Scientist: The target is an antibiotic biosynthesis monooxygenase family protein from Streptacidiphilus, possibly one domain of it: MTAVDSAADAGLVRVLLRMEVRPGTEADFEQTWLEIGRRIAEQPANLGQQLVRSTTDPHVYFVVTDWADETSFRTFELSAPHQENRAALNRFRVAGEMTVTRLVHRLEVAS

The starting nanobody, numbered sequentially along its chain, is: QVQLVESGGGLAKPGGSLRLSCVATGTTGSLGIAGWYRQAPGKDRELVAEIFPNGIANYADSVKGRFTISRDDAKNAVYLQMSDLKSEDTAVYYCNIELTSEVNQIRKFEPYWGQGTRVTVSS

Structure prediction before any mutation:
Amino acid sequence: MTAVDSAADAGLVRVLLRMEVRPGTEADFEQTWLEIGRRIAEQPANLGQQLVRSTTDPHVYFVVTDWADETSFRTFELSAPHQENRAALNRFRVAGEMTVTRLVHRLEVAS
Amino acid sequence: QVQLVESGGGLAKPGGSLRLSCVATGTTGSLGIAGWYRQAPGKDRELVAEIFPNGIANYADSVKGRFTISRDDAKNAVYLQMSDLKSEDTAVYYCNIELTSEVNQIRKFEPYWGQGTRVTVSS
């Protein structure tokens, strides 16, 4: 096992954020999220971001962000620029739930 | 059941002061991002001031230097000290607060809006 087999990979932090978005604002939300995400991607510790939409509730989205470690995520989370990011997205959010997780295993399907 | 109790509005003369209060009750959650918005007749609702858990505050350009937002996390309260009031500040002011709670190790963020507090500035 060569791809995900070290303590460094096991330190990867995945933040899972569920957002309920105010009906009728979905397109504006997606555009705003993308603009913010491009700025967040400039953080050296950010390893990737995804915005996905529920197939059963079109007002529900999930934000998946990957970070090198929990300390880096927590430092970014509390930073002034990120508080501005949260404020910009808060106007779309009816409700949200966030869970911080750590990567344990990743299995990839060979094509 | 969460309720936002707004107070402190009313009538003021130009150059006067008012202090708005907004307290979240009916919750065991904690204050996240909190702020004040206002809506004048015939205009869209606009952000006046907001304050973050780390204490950083942002203000609309039109109120910078005249208004101060503050928070009391122990009371789940946010306050807006309005000084040097102008006729342009006449509006209905709405408290907006995010409550953060943890249920089964999931952190939830829920925004709530107050019903509005009228502020009238006239000579």
């Amino acid at each position: 096992m060569t791809a995900v087999d070290s303590a460094a990979d096991a330190g990867l932090v995945r933040v899972l954020l569920r957002m309920e978005v105010r009906p009728g604002t979905e397109a504006d939300f997606e555009q705003t999220w993308l603009e913010i995400g491009r700025r967040i991607a400039e953080q050296p510790a950010n390893l990737g971001q995804q915005l996905v939409r529920s197939t059963t509730d079109p007002h529900v989205y999930f934000v998946v962000t990957d970070w090198a470690d929990e300390t880096s995520f927590r430092t970014f989370e509390l930073s002034a620029p990120h508080q501005e990011n949260r404020a910009a997205l808060n106007r779309f959010r009816v409700a949200g739930e966030m869970t911080v997780t750590r990567l344990v295993h990743r299995l990839e399907v060979a094509s | 059941q969460v309720q936002l109790v707004e107070s402190g509005g009313g009538l003021a003369k130009p150059g006067g002061s008012l202090r708005l209060s907004c307290v979240a009750t009916g919750t065991t959650g904690s204050l996240g991002i909190a702020g004040w918005y206002r809506q004048a007749p015939g205009k869209d609702r606009e952000l006046v001031a907001e304050i973050f858990p780390n204490g950083i505050a942002n203000y609309a350009d039109s109120v910078k230097g005249r208004f101060t937002i503050s928070r009391d996390d122990a009371k789940n309260a946010v306050y807006l000290q309005m000084s040097d009031l102008k006729s342009e500040d006449t509006a209905v002011y709405y408290c907006n607060i995010e409550l953060t709670s943890e249920v089964n190790q999931i952190r939830k963020f829920e925004p709530y809006w107050g019903q509005g507090t009228r502020v009238t500035v006239s000579s």

Colleague: All structures and outcomes here are computed rather than measured, and real binding may differ.

Scientist: In the first trial, should the binder substitution K108G be considered a downgrade from the starting design?

Colleague: Yes, a predicted downgrade. Position 108 lies in the binder's CDR3 loop, but neither version is placed reliably on the target, so contacts cannot explain the result.

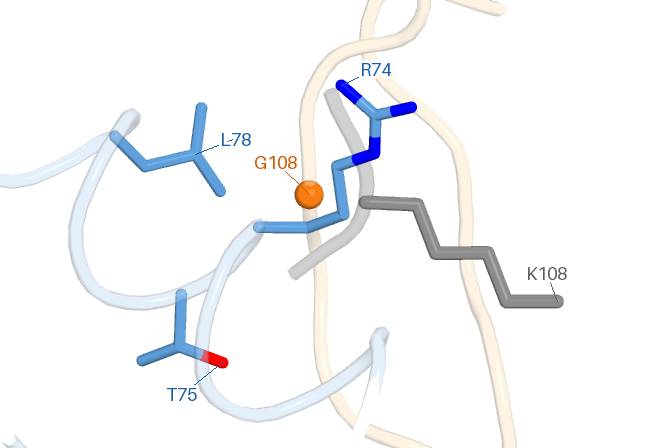
K108G near target R74, T75 and L78, with the old binder laid onto the new pose, the old side chain gray, the new one orange and target residues blue. The close-ups each come from a single predicted structure, whose polar contacts are dashed; a bond that most other predictions lack is treated as absent in the text.

Scientist: I need a binder at least as good as the starting design. Does R107Q, next door in CDR3, clear that bar?

Colleague: Yes, it is predicted to match it. Trading charged arginine for neutral glutamine leaves the binding mode uncertain, and the starting design stays.

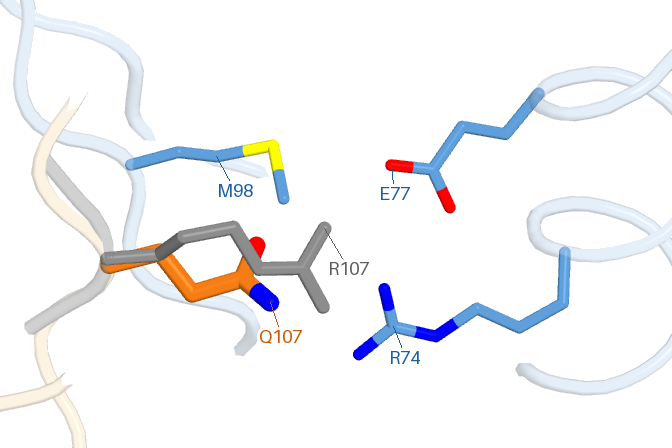
R107Q with target R74, E77 and M98.

Scientist: What does S30D/K108R, in CDR1 and CDR3, do to binding?

Colleague: It strengthens predicted binding, making this the best design so far. A defined pose emerges, with binder R108 lying against target E97 and forming a salt bridge to it. Binder D30 makes no consistent contact. That suggests arginine suits this acidic spot, but the substitutions arrive together, so neither earns sole credit. Both carry forward.

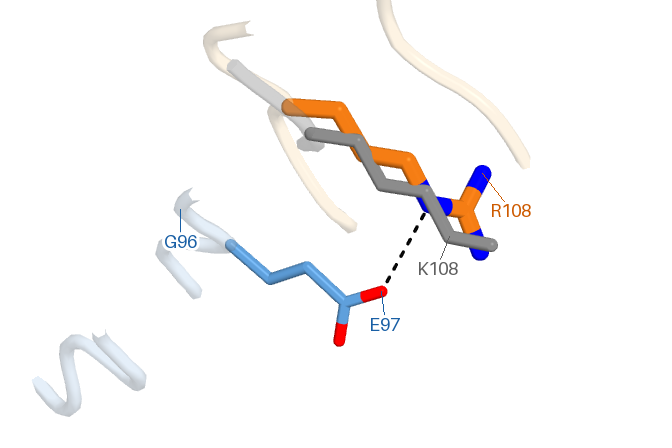
K108R with target G96 and E97.

Scientist: Is F52K, in CDR2, a downgrade from the best design so far?

Colleague: Yes, it is modelled as a downgrade. Binder F52 rests against Q83 and E84 on a target helix, and with lysine the pose becomes uncertain. A broad ring probably serves this surface better than a flexible, charged chain, despite the nearby glutamate.

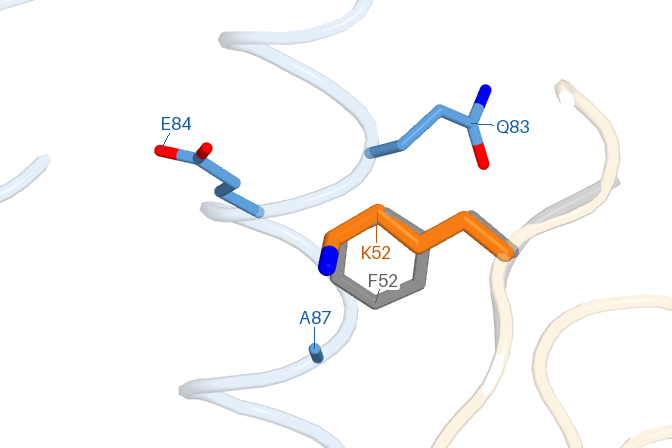
F52K with target Q83, E84 and A87.

Scientist: Does F109A, in CDR3, at least equal the best design so far?

Colleague: No, it is predicted to fall short. Binder F109 nestles against target R86, R93, G96 and M98, with a backbone hydrogen bond to G96. Alanine could in principle keep that bond, yet no reliable pose remains, suggesting that the ring helps seat the loop.

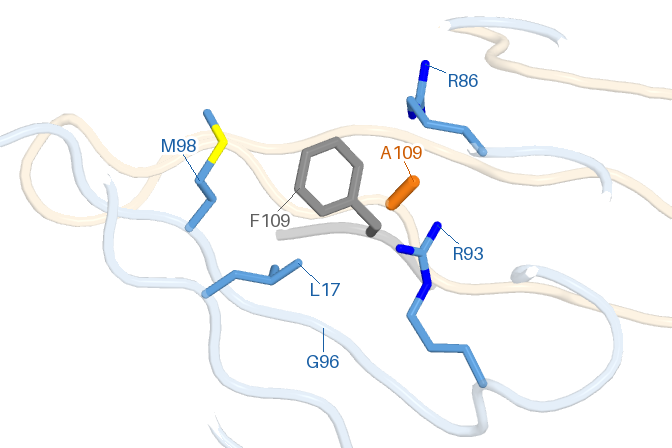
F109A laid onto the earlier design's pose, with target L17, R86, R93, G96 and M98.

Scientist: How does R107F affect binding?

Colleague: It greatly strengthens predicted binding and is carried forward. Binder R107 forms a salt bridge with target E77 but also sits near the like charge of target R74. Phenylalanine gives up both, while keeping the packing and backbone hydrogen bond with target M98. Relief of repulsion may contribute.

The wider interface shifts too. Binder Y37 gains contact with target R91, binder E98 exchanges a salt bridge to target R93 for a hydrogen bond to target N90, and binder F109 gains target L17 while losing M98.

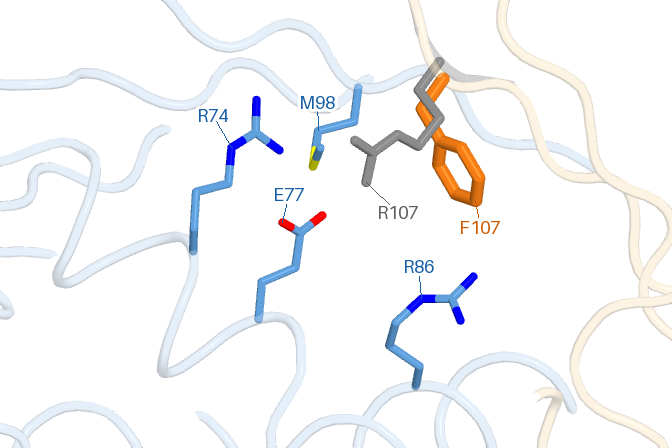
R107F with target R74, E77, R86 and M98.

Scientist: Should F107L count as a downgrade from that design?

Colleague: Yes, a computed downgrade, so F107 stays. Leucine retains the packing and backbone bond with target M98, though binder P111 loses contact with target V94. Since leucine is also uncharged, removing charge is probably not everything here. The flat aromatic shape may matter as well.

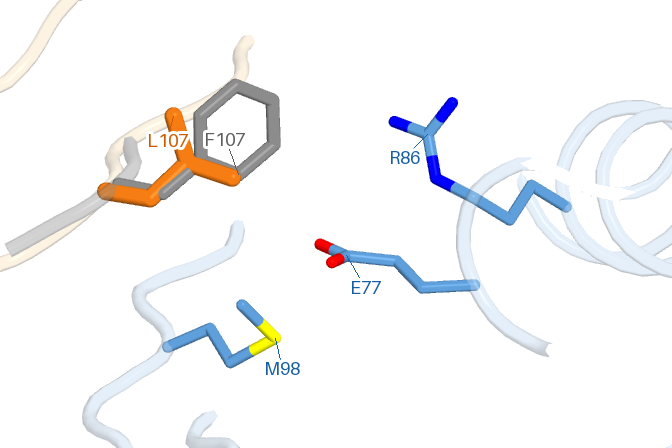
F107L with target E77, R86 and M98.

Scientist: Does I33F/I106L meet the standard of the best design so far?

Colleague: No, it falls far short in the predictions. Binder I33, in CDR1, sits against target R86 and A87, while binder I106, in CDR3, only grazes target E97, M98 and T99. The variant has no dependable placement. A ring at 33 might crowd the helix, but the two effects cannot be separated.

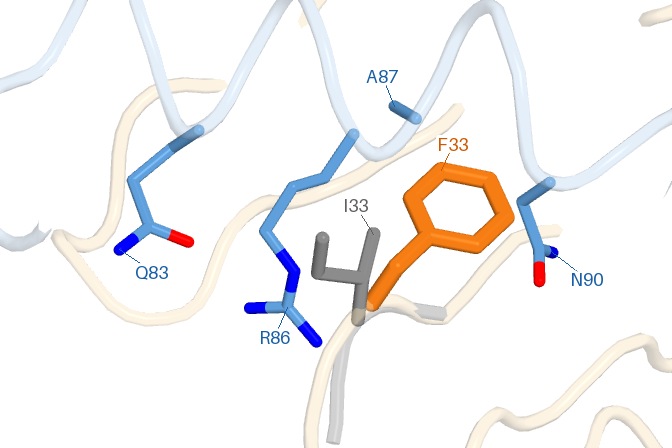
I33F with target Q83, R86, A87 and N90.

Scientist: What does I33N do to binding?

Colleague: It weakens predicted binding greatly. Asparagine makes a hydrogen bond to the backbone of target Q83, replacing isoleucine's packing against target R86 and A87. A polar group pays a price for shedding water, and the new bond apparently cannot make up for the lost nonpolar fit.

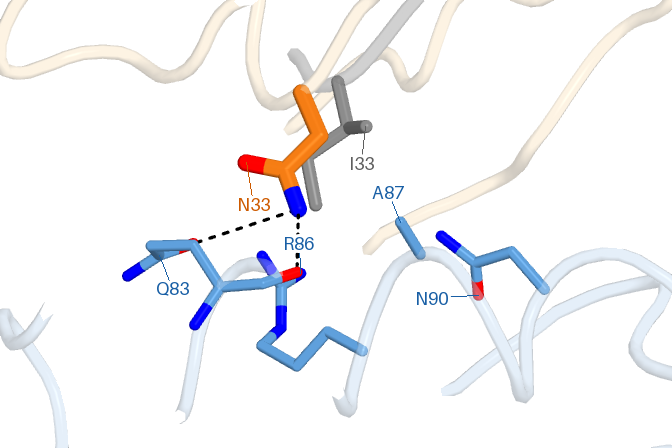
I33N with target Q83, R86, A87 and N90.

Scientist: Would R108T be a step down from the best design so far?

Colleague: Yes, a large predicted step down. Threonine still touches target E97 but cannot form the salt bridge, and binder P111 loses its contact with target V94. Charge pairing seems important, although the starting design's lack of a clear pose with lysine hints that arginine's reach or geometry also counts.

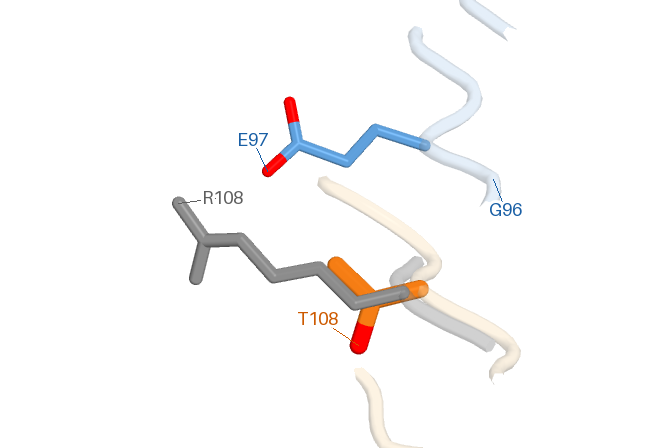
R108T with target G96 and E97.

Scientist: I need to at least match the best design so far. Does E50N, in CDR2, manage that?

Colleague: Yes, it is expected to match it, though it is not adopted. Binder E50 only brushes target E84 and A87. Asparagine keeps the faint A87 contact, while binder N58 loses its hydrogen bond to target E84. These interactions appear to contribute little on balance.

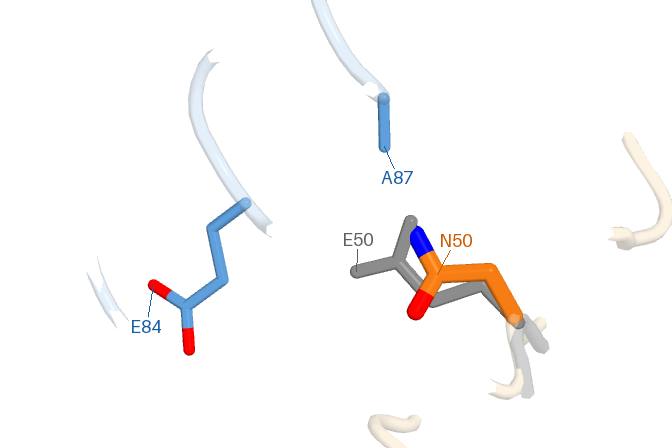
E50N with target E84 and A87.

Scientist: What happens to binding with F109I?

Colleague: It is predicted to weaken sharply. Binder F109 now lies against target L17, R93 and G96, with its backbone bonded to G96. With isoleucine, the complex has no settled arrangement. Taken with the alanine result, this suggests that the site needs the ring's size and shape, beyond simple hydrophobicity.

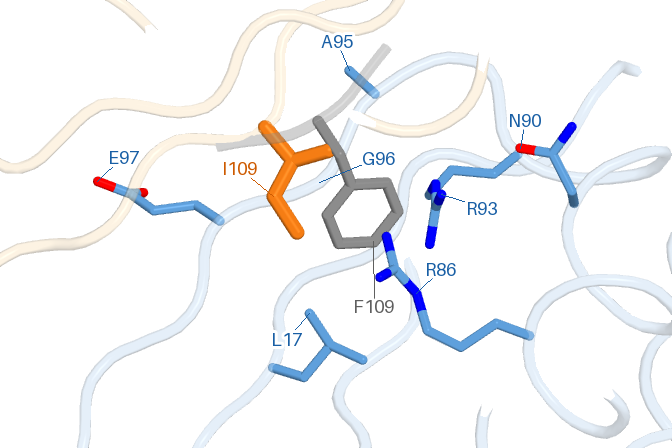
F109I with target L17, R86, N90, R93, A95, G96 and E97.

Scientist: Should N96H, at the base of the binder's CDR3, be considered a downgrade?

Colleague: Yes, the prediction is a downgrade. Binder N96 hardly reaches target N90, whereas histidine hydrogen-bonds to that residue's backbone and presses against target N90 and R91. The added contacts do not explain the decline, and they show why more contact is no guarantee of improvement.

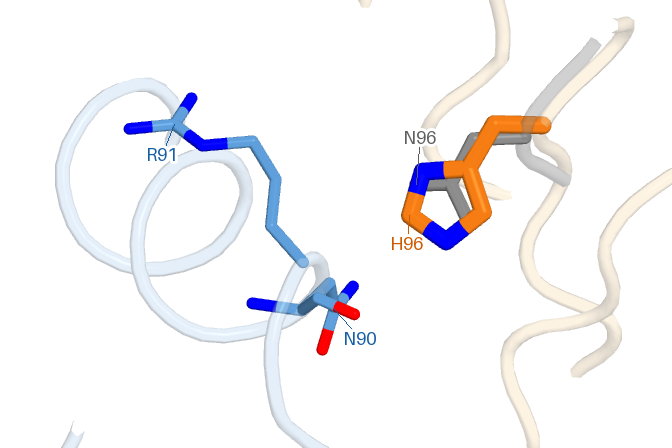
N96H with target N90 and R91.

Scientist: Is F107W at least as good as the best design so far?

Colleague: Yes, it is modelled as about equal, and F107 is retained. Tryptophan keeps the backbone bond to target M98 but leans on target R86 instead of M98. Both aromatic residues fare better than leucine, which supports a preference for a ring, with some freedom in where it rests.

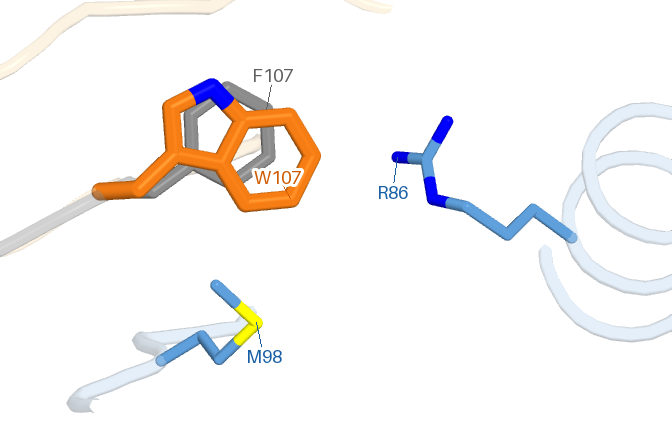
F107W with target R86 and M98.

Scientist: What does P111I, in CDR3, do to binding?

Colleague: It strengthens predicted binding and joins the best design so far. Isoleucine preserves proline's contacts with target N90, R93 and V94 and adds a backbone hydrogen bond with V94. Proline has no backbone NH to donate, so replacing it plausibly extends the loop's pairing with the target strand. Elsewhere, binder F52 gains packing against target A87, and binder E110 loses its packing against target A95.

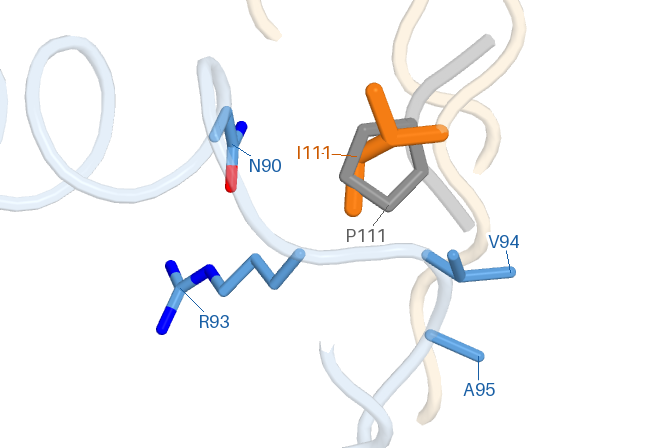
P111I with target N90, R93, V94 and A95.

Scientist: Is V103S/E110R, both in CDR3, a downgrade from that design?

Colleague: No, it is essentially a lateral move in the predictions, and is not kept. Binder position 103 has no lasting target contact as valine or serine. Binder E110 skims target V94 and A95, while arginine settles against A95 without an evident net benefit.

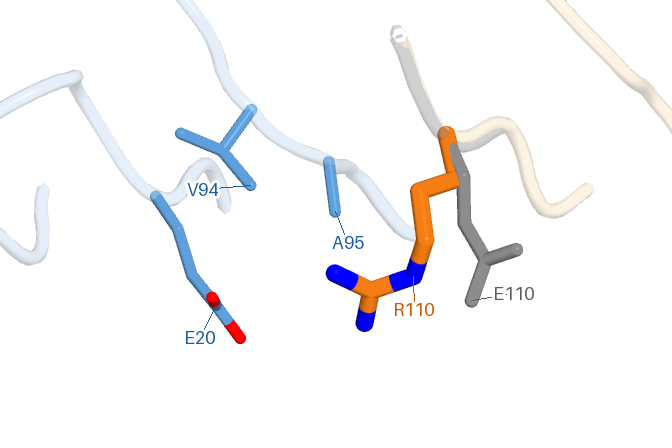
E110R, from V103S/E110R, with target E20, V94 and A95.

Scientist: Does E110R alone clear the bar set by the best design so far?

Colleague: Yes, it is predicted to match it, so the design stays unchanged. Arginine again rests on target A95, and binder I106 gains packing against target E97. Together, these trials suggest that position 110 tolerates either charge and that V103S has little effect.

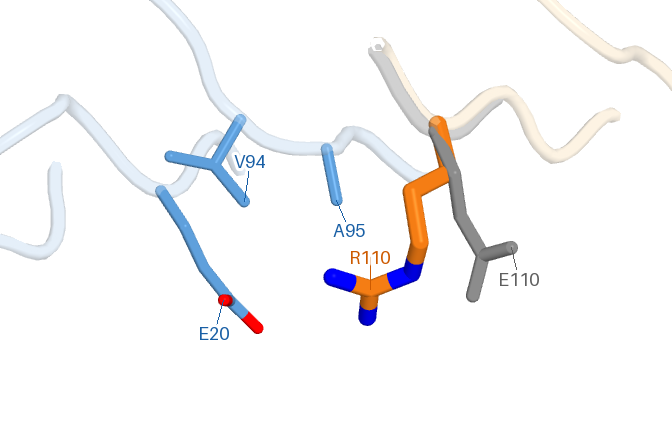
E110R alone, with target E20, V94 and A95.

Scientist: How does I33L/I106H affect binding?

Colleague: It weakens computed binding. Binder L33 keeps the contact with target A87 but loses R86, and binder F52 also loses target A87. Binder H106 replaces isoleucine's glancing contacts with packing and hydrogen bonds to target E97 and T99. Losses on the helix may outweigh gains on the strand, but neither substitution is tested alone.

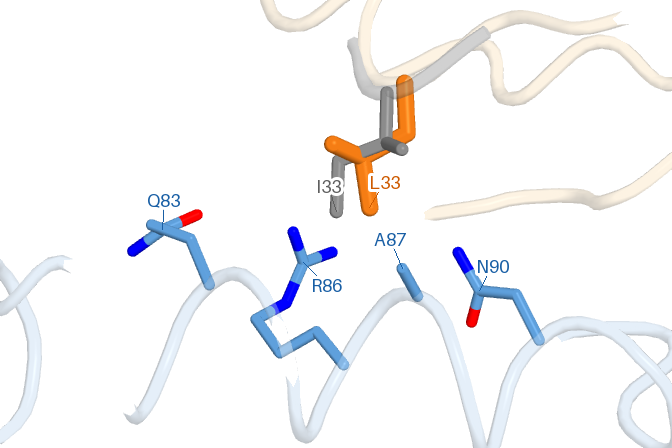
I33L with target Q83, R86, A87 and N90.

Scientist: Which design is best overall?

Colleague: The one carrying S30D/R107F/K108R/P111I. It is predicted to bind far better than the start, with a confidently modelled interface. Its sequence is: QVQLVESGGGLAKPGGSLRLSCVATGTTGDLGIAGWYRQAPGKDRELVAEIFPNGIANYADSVKGRFTISRDDAKNAVYLQMSDLKSEDTAVYYCNIELTSEVNQIFRFEIYWGQGTRVTVSS

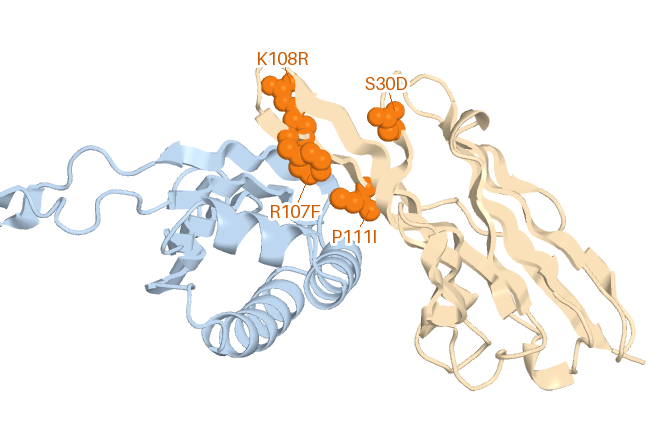
The whole final complex, with the target pale blue, the binder pale orange and the side chains that differ from the start as orange spheres.

Scientist: What does this target want from a binder?

Colleague: The predictions favor a CDR3 that runs along the target's strand, with backbone hydrogen bonds from binder 107, 109 and 111 to target M98, G96 and V94, respectively. Along that stretch, they favor phenylalanine or tryptophan at 107, arginine at 108 to pair with target E97, and phenylalanine at 109 against target L17, R93, A95 and G96. At 111, isoleucine offers both packing and a free backbone NH.

On the target helix, the favored arrangement has binder I33 against R86 and A87, and binder F52 across Q83, E84 and A87. Binder E98 forms a salt bridge with target R86 and a hydrogen bond with target N90, while the binder's framework residues Y37 and W113 rest on target R91, though no trial varies these positions.

The predictions argue against nonaromatic replacements at binder 52, 107 or 109, a short neutral residue at 108, asparagine at 33 and histidine at 96. They also disfavor both paired changes at 33 and 106. Binder positions 50, 103 and 110 look more forgiving, at least for the substitutions tried.